How can a small helical protein hold a surface that is greasy in the middle and polar or charged around it? Aromatic side chains may suit the centre, but the rim asks for hydrogen bonds and well-placed charges, and one helix face must often serve both. The target here is an endodeoxyribonuclease from Alphaproteobacteria, an enzyme that cuts within DNA strands; the sequence may be one domain of it. The binder is a 94-residue minibinder. Every structure and every change in binding described below is a structure prediction model's estimate; nothing was measured in the lab.

Target sequence: MTTPSYRNNLEKKVGEILGNSYEYEARKFPYTETKHRTYLPDFIDEKAKRIIETKGFFPSTDRSKMKAVRAAYPDWEIVLVFSNPSATISKQSKTTYKEWAENNGFVVWDHLPLTNKR

Starting binder sequence: QMSPDELADKIISMADSVLKEAAKLKTKEEKREVIEKGMEATYKRLEDEFALYPEAFSVWSQYAQDAIDNPSDHDGGKRKEFVKELEEALDKAQ

In silico complex, binder last:
């Protein structure tokens, strides 16, 4: 109904010349960009296709990274070993690190398996 | 061995330092990256102490996660609550 609030004088000049045929900031156009990253697991067993990753502090940025790795390597078993598996993902959540990992397709080892020689 | 009071001061000092460095940056993405790296370094430095005091780790990790999620929002009320909860967690462990 009213004249748009233009961000600067150039937009104002152009907008006034273009007139009613054009809408100002009418909608957002989604687009995608790709970032290429690498991931170095703490331990692997190539024959078993198993990754073992140890985590102490497991913030949201690490969780996002692990989800991306999970998606990229569906044939690999990814094991997480937490120093504090019962710590929650945030103050407002009851979800523990262990629960989060299991809900997102990771295997959690609470204790490392012992080598049984006898 | 670091006393619980010394550990509290160290944890608070390191968190303050991380947030002070982040405050120098302009964008949320830059702040988040510095905060995440600083909090990871804090954990690595204090790994043994956090193992002795898992309740203190819980309080610290929640504060660290909030700082990562809200990199431009570091008001004094959040800090006061963090300090109080951290000191209580360390007092209970005695």
């Amino acid at each position: 109904m009213t004249t748009p609030s233009y961000r600067n004088n150039l937009e104002k000049k152009v907008g006034e010349i273009l007139g009613n045929s054009y809408e100002y900031e009418a909608r957002k156009f989604p687009y995608t960009e790709t970032k290429h990253r690498t991931y170095l697991p703490d331990f692997i067993d190539e024959k078993a296709k198993r990754i073992i990753e140890t985590k102490g502090f497991f913030p949201s940025t690490d969780r996002s990274k692990m989800k991306a790795v999970r998606a990229a390597y569906p044939d690999w078993e990814i094991v997480l070993v937490f120093s504090n598996p019962s710590a929650t993902i945030s103050k407002q959540s009851k979800t523990t690190y262990k629960e989060w990992a299991e809900n997102n397709g990771f295997v959690v080892w609470d204790h490392l398996p012992l080598t049984n020689k006898r | 061995q670091m006393s619980p009071d010394e550990l509290a001061d160290k944890i608070i000092s390191m968190a303050d330092s991380v947030l002070k460095e982040a405050a120098k940056l302009k964008t949320k993405e830059e702040k988040r990256e510095v905060i995440e790296k600083g909090m990871e370094a804090t954990y690595k430095r204090l790994e043994d102490e956090f193992a002795l005091y898992p309740e203190a780790f819980s309080v610290w990790s929640q504060y660290a996660q909030d700082a990562i999620d809200n990199p431009s929002d570091h008001d004094g009320g959040k800090r006061k609550e963090f300090v109080k909860e951290l000191e209580e967690a360390l007092d209970k462990a005695q």

On the target, F57, F58, P59 and Y97 offer apolar surface. Nearby lie polar S60, T61, S83, N84, T88 and S90, acidic D62, and basic R63 and K91. The binder approaches with helices 2, 3 and 4. Both chains have an F57, so each mention says whose it is. The starting binder is the first template; a substitution is carried forward only when predicted binding improves.

**Step 1: W60M/Q65M**

Two helix 3 residues, one aromatic and one polar, both become methionine, which is flexible and apolar. Can methionine replace both?

Result: Predicted binding is strongly reduced, and the template stays. In the template, binder W60 lies against target F57, while Q65 hydrogen-bonds to the side chain and backbone of target S60 and also touches S90. Neither methionine has a reliable modelled position. Losing an aromatic ring and a polar group together probably hurts, but the pair cannot be separated here.

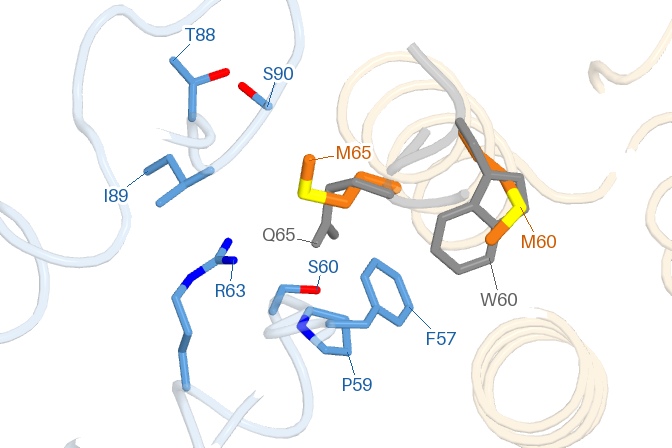
Binder W60M and Q65M, laid onto the earlier design's pose, with target F57, P59, S60, R63, T88, I89 and S90; old side chains are gray, new ones orange and target residues blue. The close-ups each come from a single predicted structure, whose polar contacts are dashed; the description keeps to bonds found in a majority of the models.

**Step 2: E36Q/Q65M**

E36Q, in helix 2, removes a negative charge but keeps a polar side chain. Q65M again puts methionine in helix 3. How does this pair fare?

Result: Again predicted binding is strongly reduced, so the template is kept. Q36 retains the hydrogen bond and contact that E36 made with target T61, and no longer places a negative charge near D62. M65 gives up the S60 hydrogen bonds and settles against target F57, P59, I89 and Y97. The lost polar pairing is a likely cause, though the two substitutions were made together.

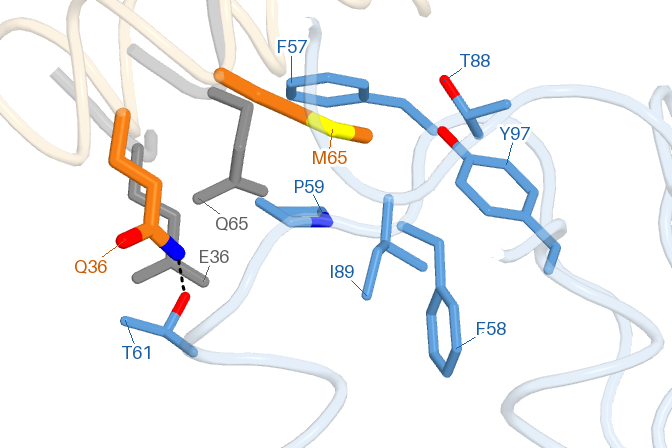
Binder E36Q and Q65M with target F57, F58, P59, T61, T88, I89 and Y97.

**Step 3: P54L/F57L**

Both sites are in helix 3. Leucine replaces a proline at 54 and an aromatic ring at 57. Is general greasiness enough?

Result: Predicted binding falls sharply, and the template does not change. Binder F57 had been in contact with target F57, N84, A87 and Y97; P54 only grazed N84. Neither leucine is placed with confidence. The missing ring may matter more, given its wider contacts, but this pair alone cannot show it.

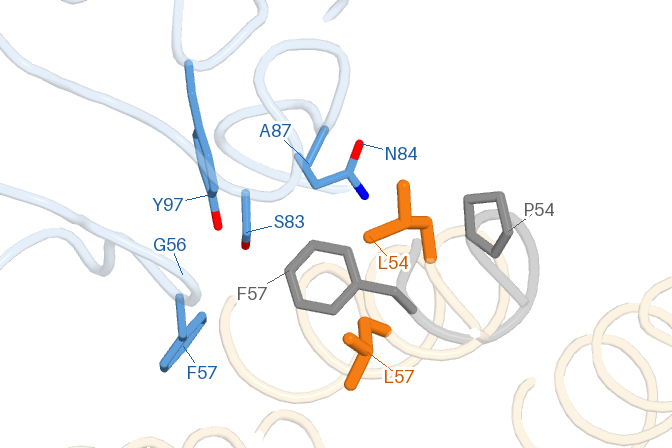
Binder P54L and F57L with target G56, F57, S83, N84, A87 and Y97.

**Step 4: E81Q**

In helix 4, glutamine replaces glutamate: nearly the same size, but without the charge. Does the charge matter here?

Result: Predicted binding is unchanged, and the template stays. E81 forms a salt bridge with target K91, whereas Q81 keeps only a marginal contact with it. The neighbouring binder residue E85 also pairs with K91, which may be why losing one of the two acids costs so little.

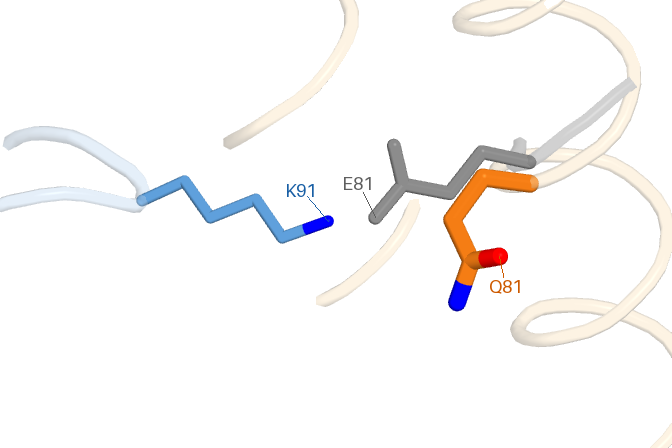
Binder E81Q beside target K91.

**Step 5: Q62F**

A polar helix 3 residue becomes a large aromatic one. Does more apolar surface help at this position?

Result: There is no real change in predicted binding, so the substitution is not carried forward. Q62 hydrogen-bonds to target T88 and touches K91; F62 loses that bond but rests against S90 and K91. Binder M39 loses its contact with target F57, and Q65 its contact with S90. Gains and losses perhaps cancel.

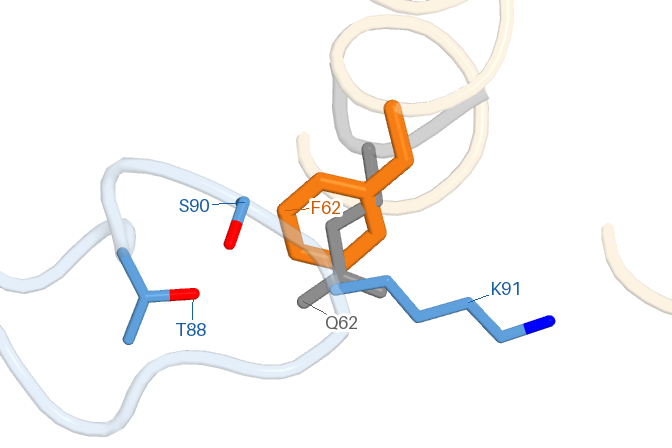
Binder Q62F with target T88, S90 and K91.

**Step 6: E36Q/F57H**

E36Q returns in helix 2, now with F57H in helix 3. Histidine keeps a ring, but a smaller and more polar one. Is that ring good enough?

Result: The answer is a strong reduction in predicted binding; the template holds. Q36 keeps its hydrogen bond to target T61. H57 gains hydrogen bonds to N84 and the backbone of G56, but leaves target F57, A87 and Y97. Binder S58 and the backbone of P54 also gain hydrogen bonds to N84. The new polar contacts probably do not repay the lost apolar ones, although E36Q's share is unknown.

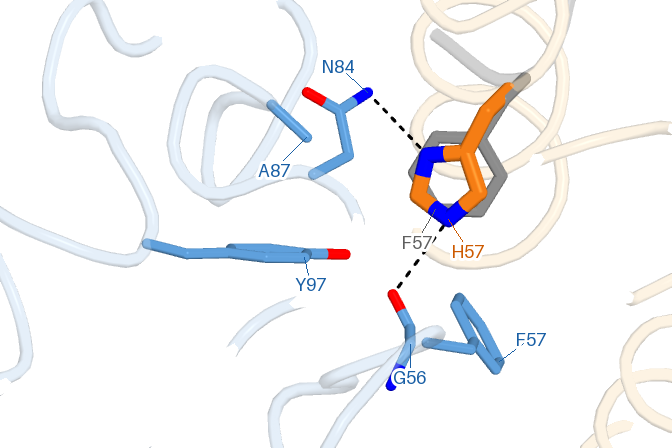
Binder F57H with target G56, F57, N84, A87 and Y97.

**Step 7: F57L**

Here the helix 3 phenylalanine becomes leucine with nothing else altered. What does the ring contribute by itself?

Result: Predicted binding is strongly reduced by this single substitution, and the template remains. The phenylalanine's contacts with target F57, N84, A87 and Y97 give way to a leucine with no dependable placement. Leucine is apolar too, so the likely loss is the flat aromatic surface and its size.

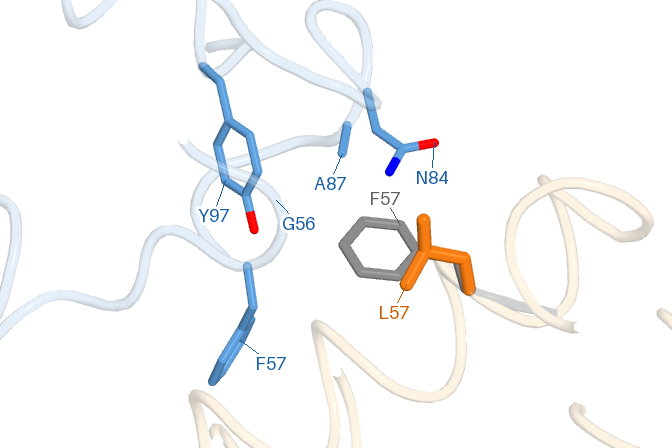
Binder F57L, laid onto the earlier design's pose, with target G56, F57, N84, A87 and Y97.

**Step 8: Q65L**

At position 65 in helix 3, leucine replaces glutamine: similar in size, but unable to hydrogen-bond through its side chain. Is the polar group needed?

Result: Its removal comes with a large drop in predicted binding, and the template stays. L65 turns to target F57, P59 and I89, giving up both hydrogen bonds to S60 and the contact with S90. Binder F57 also loses Y97. The probable reason is that an apolar side chain leaves polar S60 without its partner.

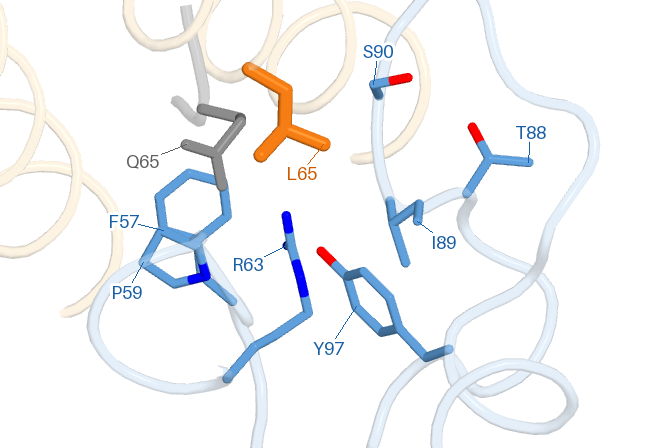
Binder Q65L with target F57, P59, R63, T88, I89, S90 and Y97.

**Step 9: I68K**

Further along helix 3, an apolar isoleucine becomes a long, positively charged lysine. Will the site accept a charge here?

Result: Predicted binding is again strongly reduced, so I68 is retained. Isoleucine makes only light contact with target F57, P59, S60 and T61, and the lysine has no trustworthy position. A charge so close to F57 and P59 is probably unwelcome, even where the original contact is slight.

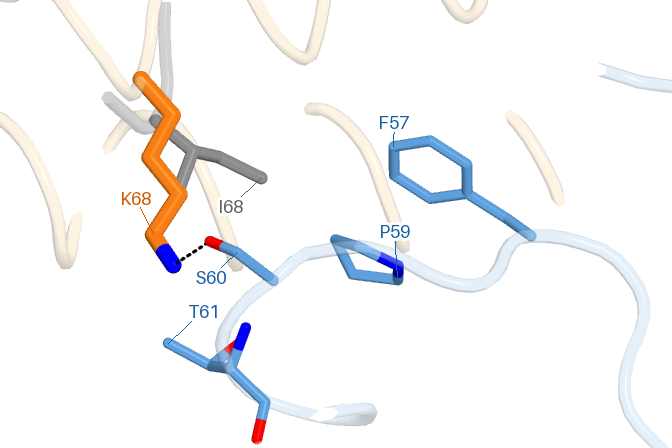
Binder I68K with target F57, P59, S60 and T61.

**Step 10: Q65Y**

Tyrosine brings both a ring and a hydroxyl to position 65. Can it satisfy the greasy and the polar surface at once?

Result: Predicted binding is strongly reduced, and the template is unchanged. Y65 actually touches more of the target: F57, F58, P59, I89 and Y97, with hydrogen bonds to Y97 and the backbone of F58. But it no longer bonds to S60, and binder F57 loses target F57. Losing the S60 pairing probably outweighs the extra contact.

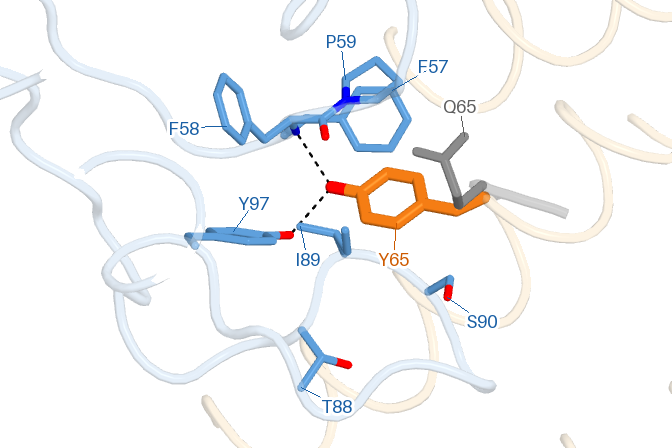
Binder Q65Y with target F57, F58, P59, T88, I89, S90 and Y97.

**Step 11: E40H**

In helix 2, a negatively charged glutamate becomes histidine, which has a ring and no negative charge. What does the site make of the exchange?

Result: Predicted binding is improved, and E40H joins the template. E40 lay against target F57 but close to D62, which is also acidic. H40 keeps F57 and adds P59. Relief from the repulsion between two acids is a likely reason.

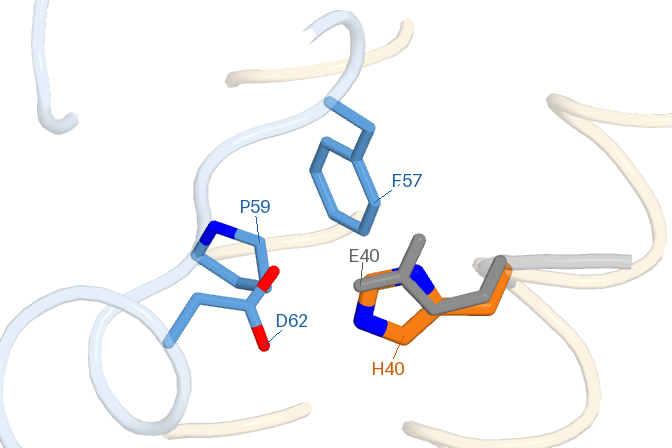
Binder E40H with target F57, P59 and D62.

**Step 12: W60Y**

Tyrosine replaces tryptophan in helix 3, exchanging a large aromatic side chain for a smaller one. Will any aromatic do?

Result: Predicted binding is reduced, plainly though not drastically, so W60 stays. Tryptophan rests against target F57; tyrosine keeps no lasting contact with the target. The smaller side chain probably covers too little of the surface.

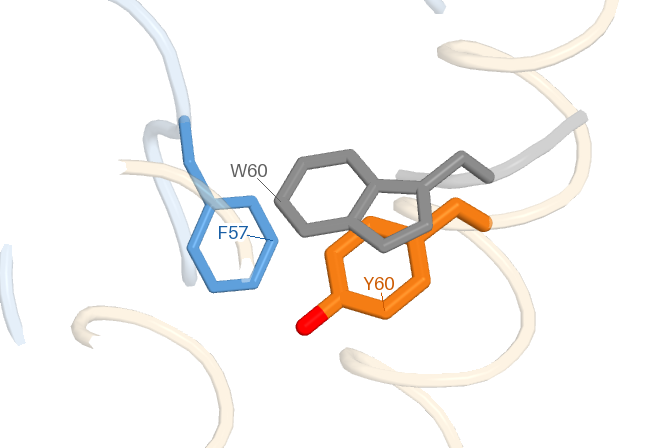
Binder W60Y with target F57.

**Step 13: A51I/Q65E**

A51I enlarges a small apolar residue in helix 2. Q65E gives helix 3 a negative charge while changing its size very little. How do they fare together?

Result: The pair improves predicted binding, and both substitutions enter the template. E65 keeps the contacts with target P59, S60 and S90 and the hydrogen bond to the S60 backbone. It trades the bond to the S60 side chain for a salt bridge with R63. I51 only brushes S83, where A51 had no stable contact. The opposite charge facing R63 is a plausible source of the gain, but A51I may share it.

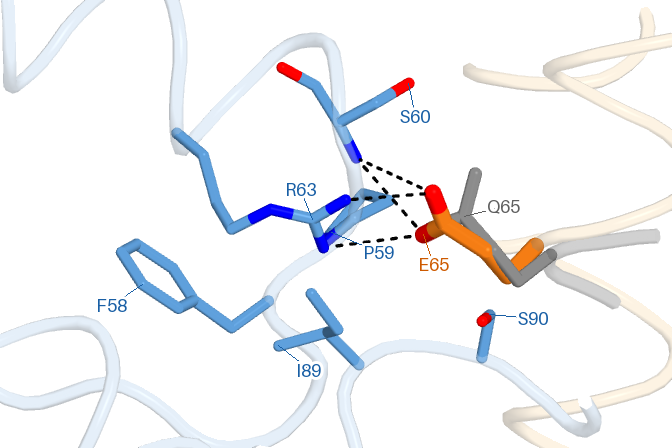
Binder Q65E with target F58, P59, S60, R63, I89 and S90.

**Step 14: E65R/E85L**

The new helix 3 acid becomes a base, and a helix 4 acid becomes apolar. What happens when both negative charges go?

Result: Predicted binding is strongly reduced; E65 and E85 remain. They had formed salt bridges with target R63 and K91 respectively, and neither replacement is confidently placed. Arginine at 65 would probably be repelled by R63, but the result belongs to the pair.

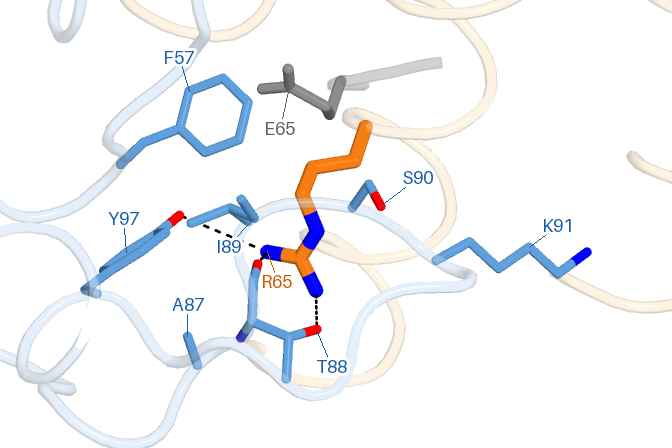
Binder E65R with target F57, A87, T88, I89, S90, K91 and Y97.

**Step 15: Y43S**

A helix 2 tyrosine becomes serine, losing its ring but keeping a hydroxyl. Is the hydroxyl enough?

Result: Predicted binding is reduced, and Y43 stays in the template. Tyrosine lies against target G56 and F57; serine instead hydrogen-bonds to the F57 backbone. Elsewhere the binder gains a hydrogen bond from E47 to S83, one from the backbone of its F50 to N84, and contact between I51 and S83, while E65 loses S90. These gains probably fail to replace the ring's apolar contact.

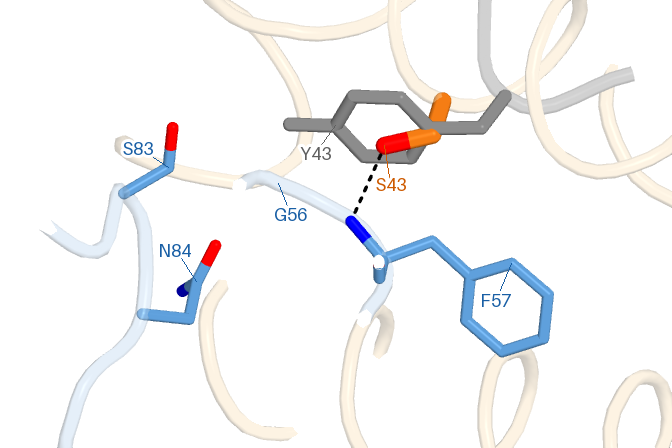
Binder Y43S with target G56, F57, S83 and N84.

**Step 16: S61H/E85R**

A small helix 3 serine becomes a bulkier histidine, and a helix 4 acid is reversed to a base. Does the site tolerate both?

Result: It does not, by this prediction: binding is strongly reduced and the template is kept. H61 retains target F57 and gains Y97 and a hydrogen bond to the T88 backbone, so its own contacts do not explain the loss. R85 replaces a salt bridge with K91 by a faint contact between like charges, a likely but unisolated cause. E65 also loses S90.

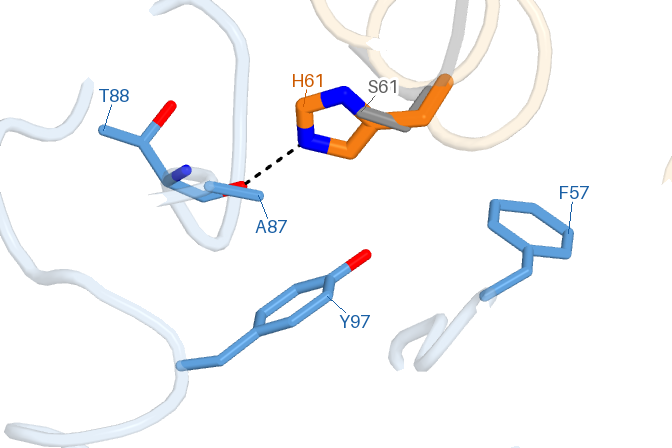
Binder S61H with target F57, A87, T88 and Y97.

**Step 17: E47S/S58N**

E47S shortens a charged helix 2 residue; S58N enlarges a polar one in helix 3. Does either adjustment register?

Result: Predicted binding is unchanged, and the template stays. Position 47 has no stable target contact before or after. S58 barely meets A87, while N58 hydrogen-bonds to the T88 backbone. The contacts do not show why this added bond brings no gain.

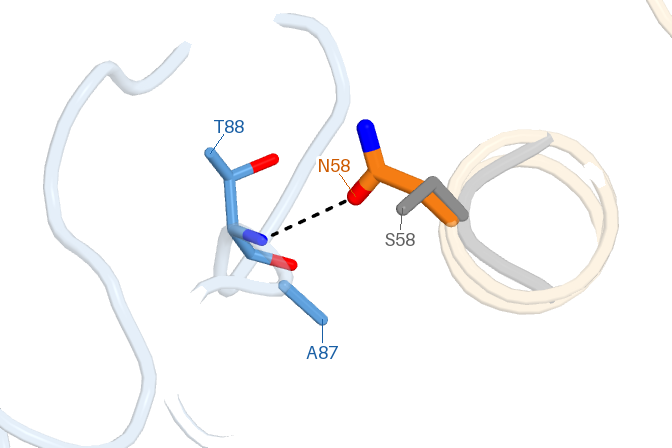
Binder S58N with target A87 and T88.

**Step 18: F57L/S61G**

Leucine returns at 57 in helix 3, now on the improved template, alongside a serine trimmed to glycine at 61. Does the new background change the answer?

Result: Predicted binding is strongly reduced, and the template is unchanged. L57 keeps target N84 and A87 but loses F57 and Y97; G61 scarcely reaches F57. Y43 and S58 gain hydrogen bonds to S83 and T88, while M39 loses F57, Q62 loses its bond to T88, and E65 loses S90. The missing ring is again a likely cause, with S61G's part unresolved.

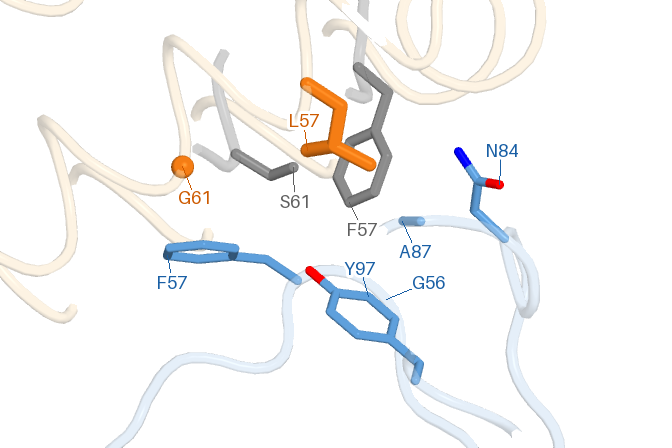
Binder F57L and S61G with target G56, F57, N84, A87 and Y97.

**Step 19: H40K/Q62T**

In helix 2, histidine gives way to a longer, positively charged lysine; in helix 3, glutamine is shortened to threonine. Is this pair an advance?

Result: Predicted binding is unchanged, so H40 and Q62 stay. H40 touches target F57 and P59 and hydrogen-bonds to D62; K40 exchanges these for a salt bridge with D62. T62 keeps S90 and K91 but loses the bond to T88. The new charge pairing may offset what is lost.

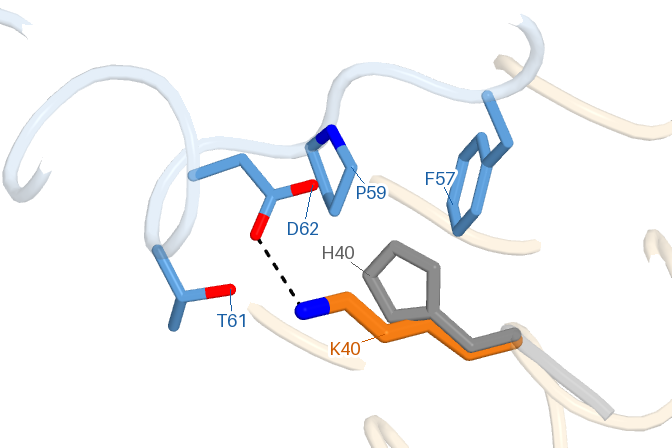
Binder H40K with target F57, P59, T61 and D62.

**What this target wants from a binder**

The best design carries E40H, A51I and Q65E, and its predicted binding is improved over the starting binder.

Final binder sequence: QMSPDELADKIISMADSVLKEAAKLKTKEEKREVIEKGMHATYKRLEDEFILYPEAFSVWSQYAEDAIDNPSDHDGGKRKEFVKELEEALDKAQ

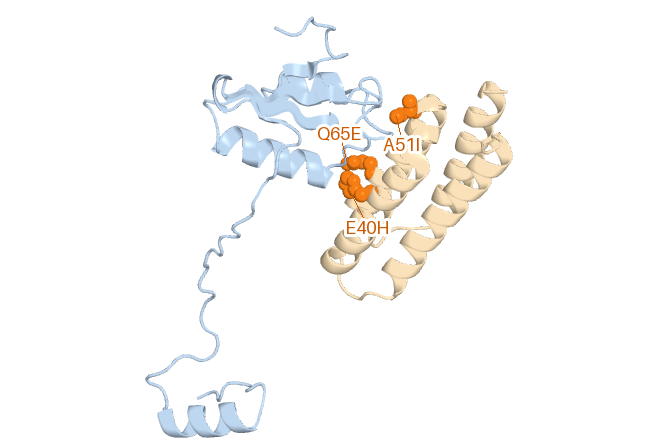
The whole final complex, with the target pale blue, the binder pale orange and the side chains that differ from the start shown as orange spheres.

The predictions favor a binder that surrounds target F57 with aromatic side chains. Binder F57 is the clearest case: leucine alone is strongly unfavorable, and histidine also fails, though only tested beside E36Q. Position 60 prefers tryptophan to tyrosine, and position 43 prefers tyrosine to serine. Position 68 should stay apolar, since lysine is predicted to cost a great deal.

Position 65 needs a polar side chain that can hydrogen-bond to target S60. Leucine and tyrosine each fail alone, and methionine fails in both pairs that include it. Glutamate also reaches R63 and looks favorable, with credit shared with A51I. Arginine is a poor prospect there, though it was tried only with E85L.

Near D62, position 40 is better without a negative charge. Histidine improves on glutamate, and lysine appears comparable, judged together with Q62T. Near K91, losing the acid at 81 is tolerated while E85 remains. Keeping E85 is prudent, but its own value was never isolated. Position 62 is forgiving: phenylalanine, and threonine alongside H40K, leave predicted binding unchanged.

The effects of E36Q, P54L and changes at S61 remain open, because each was tested only in company. The broader lesson is to match each part of the surface in kind: rings over the apolar centre, hydrogen bonds at S60, and opposite charges at the rim. More contact is not automatically better, as Q65Y shows.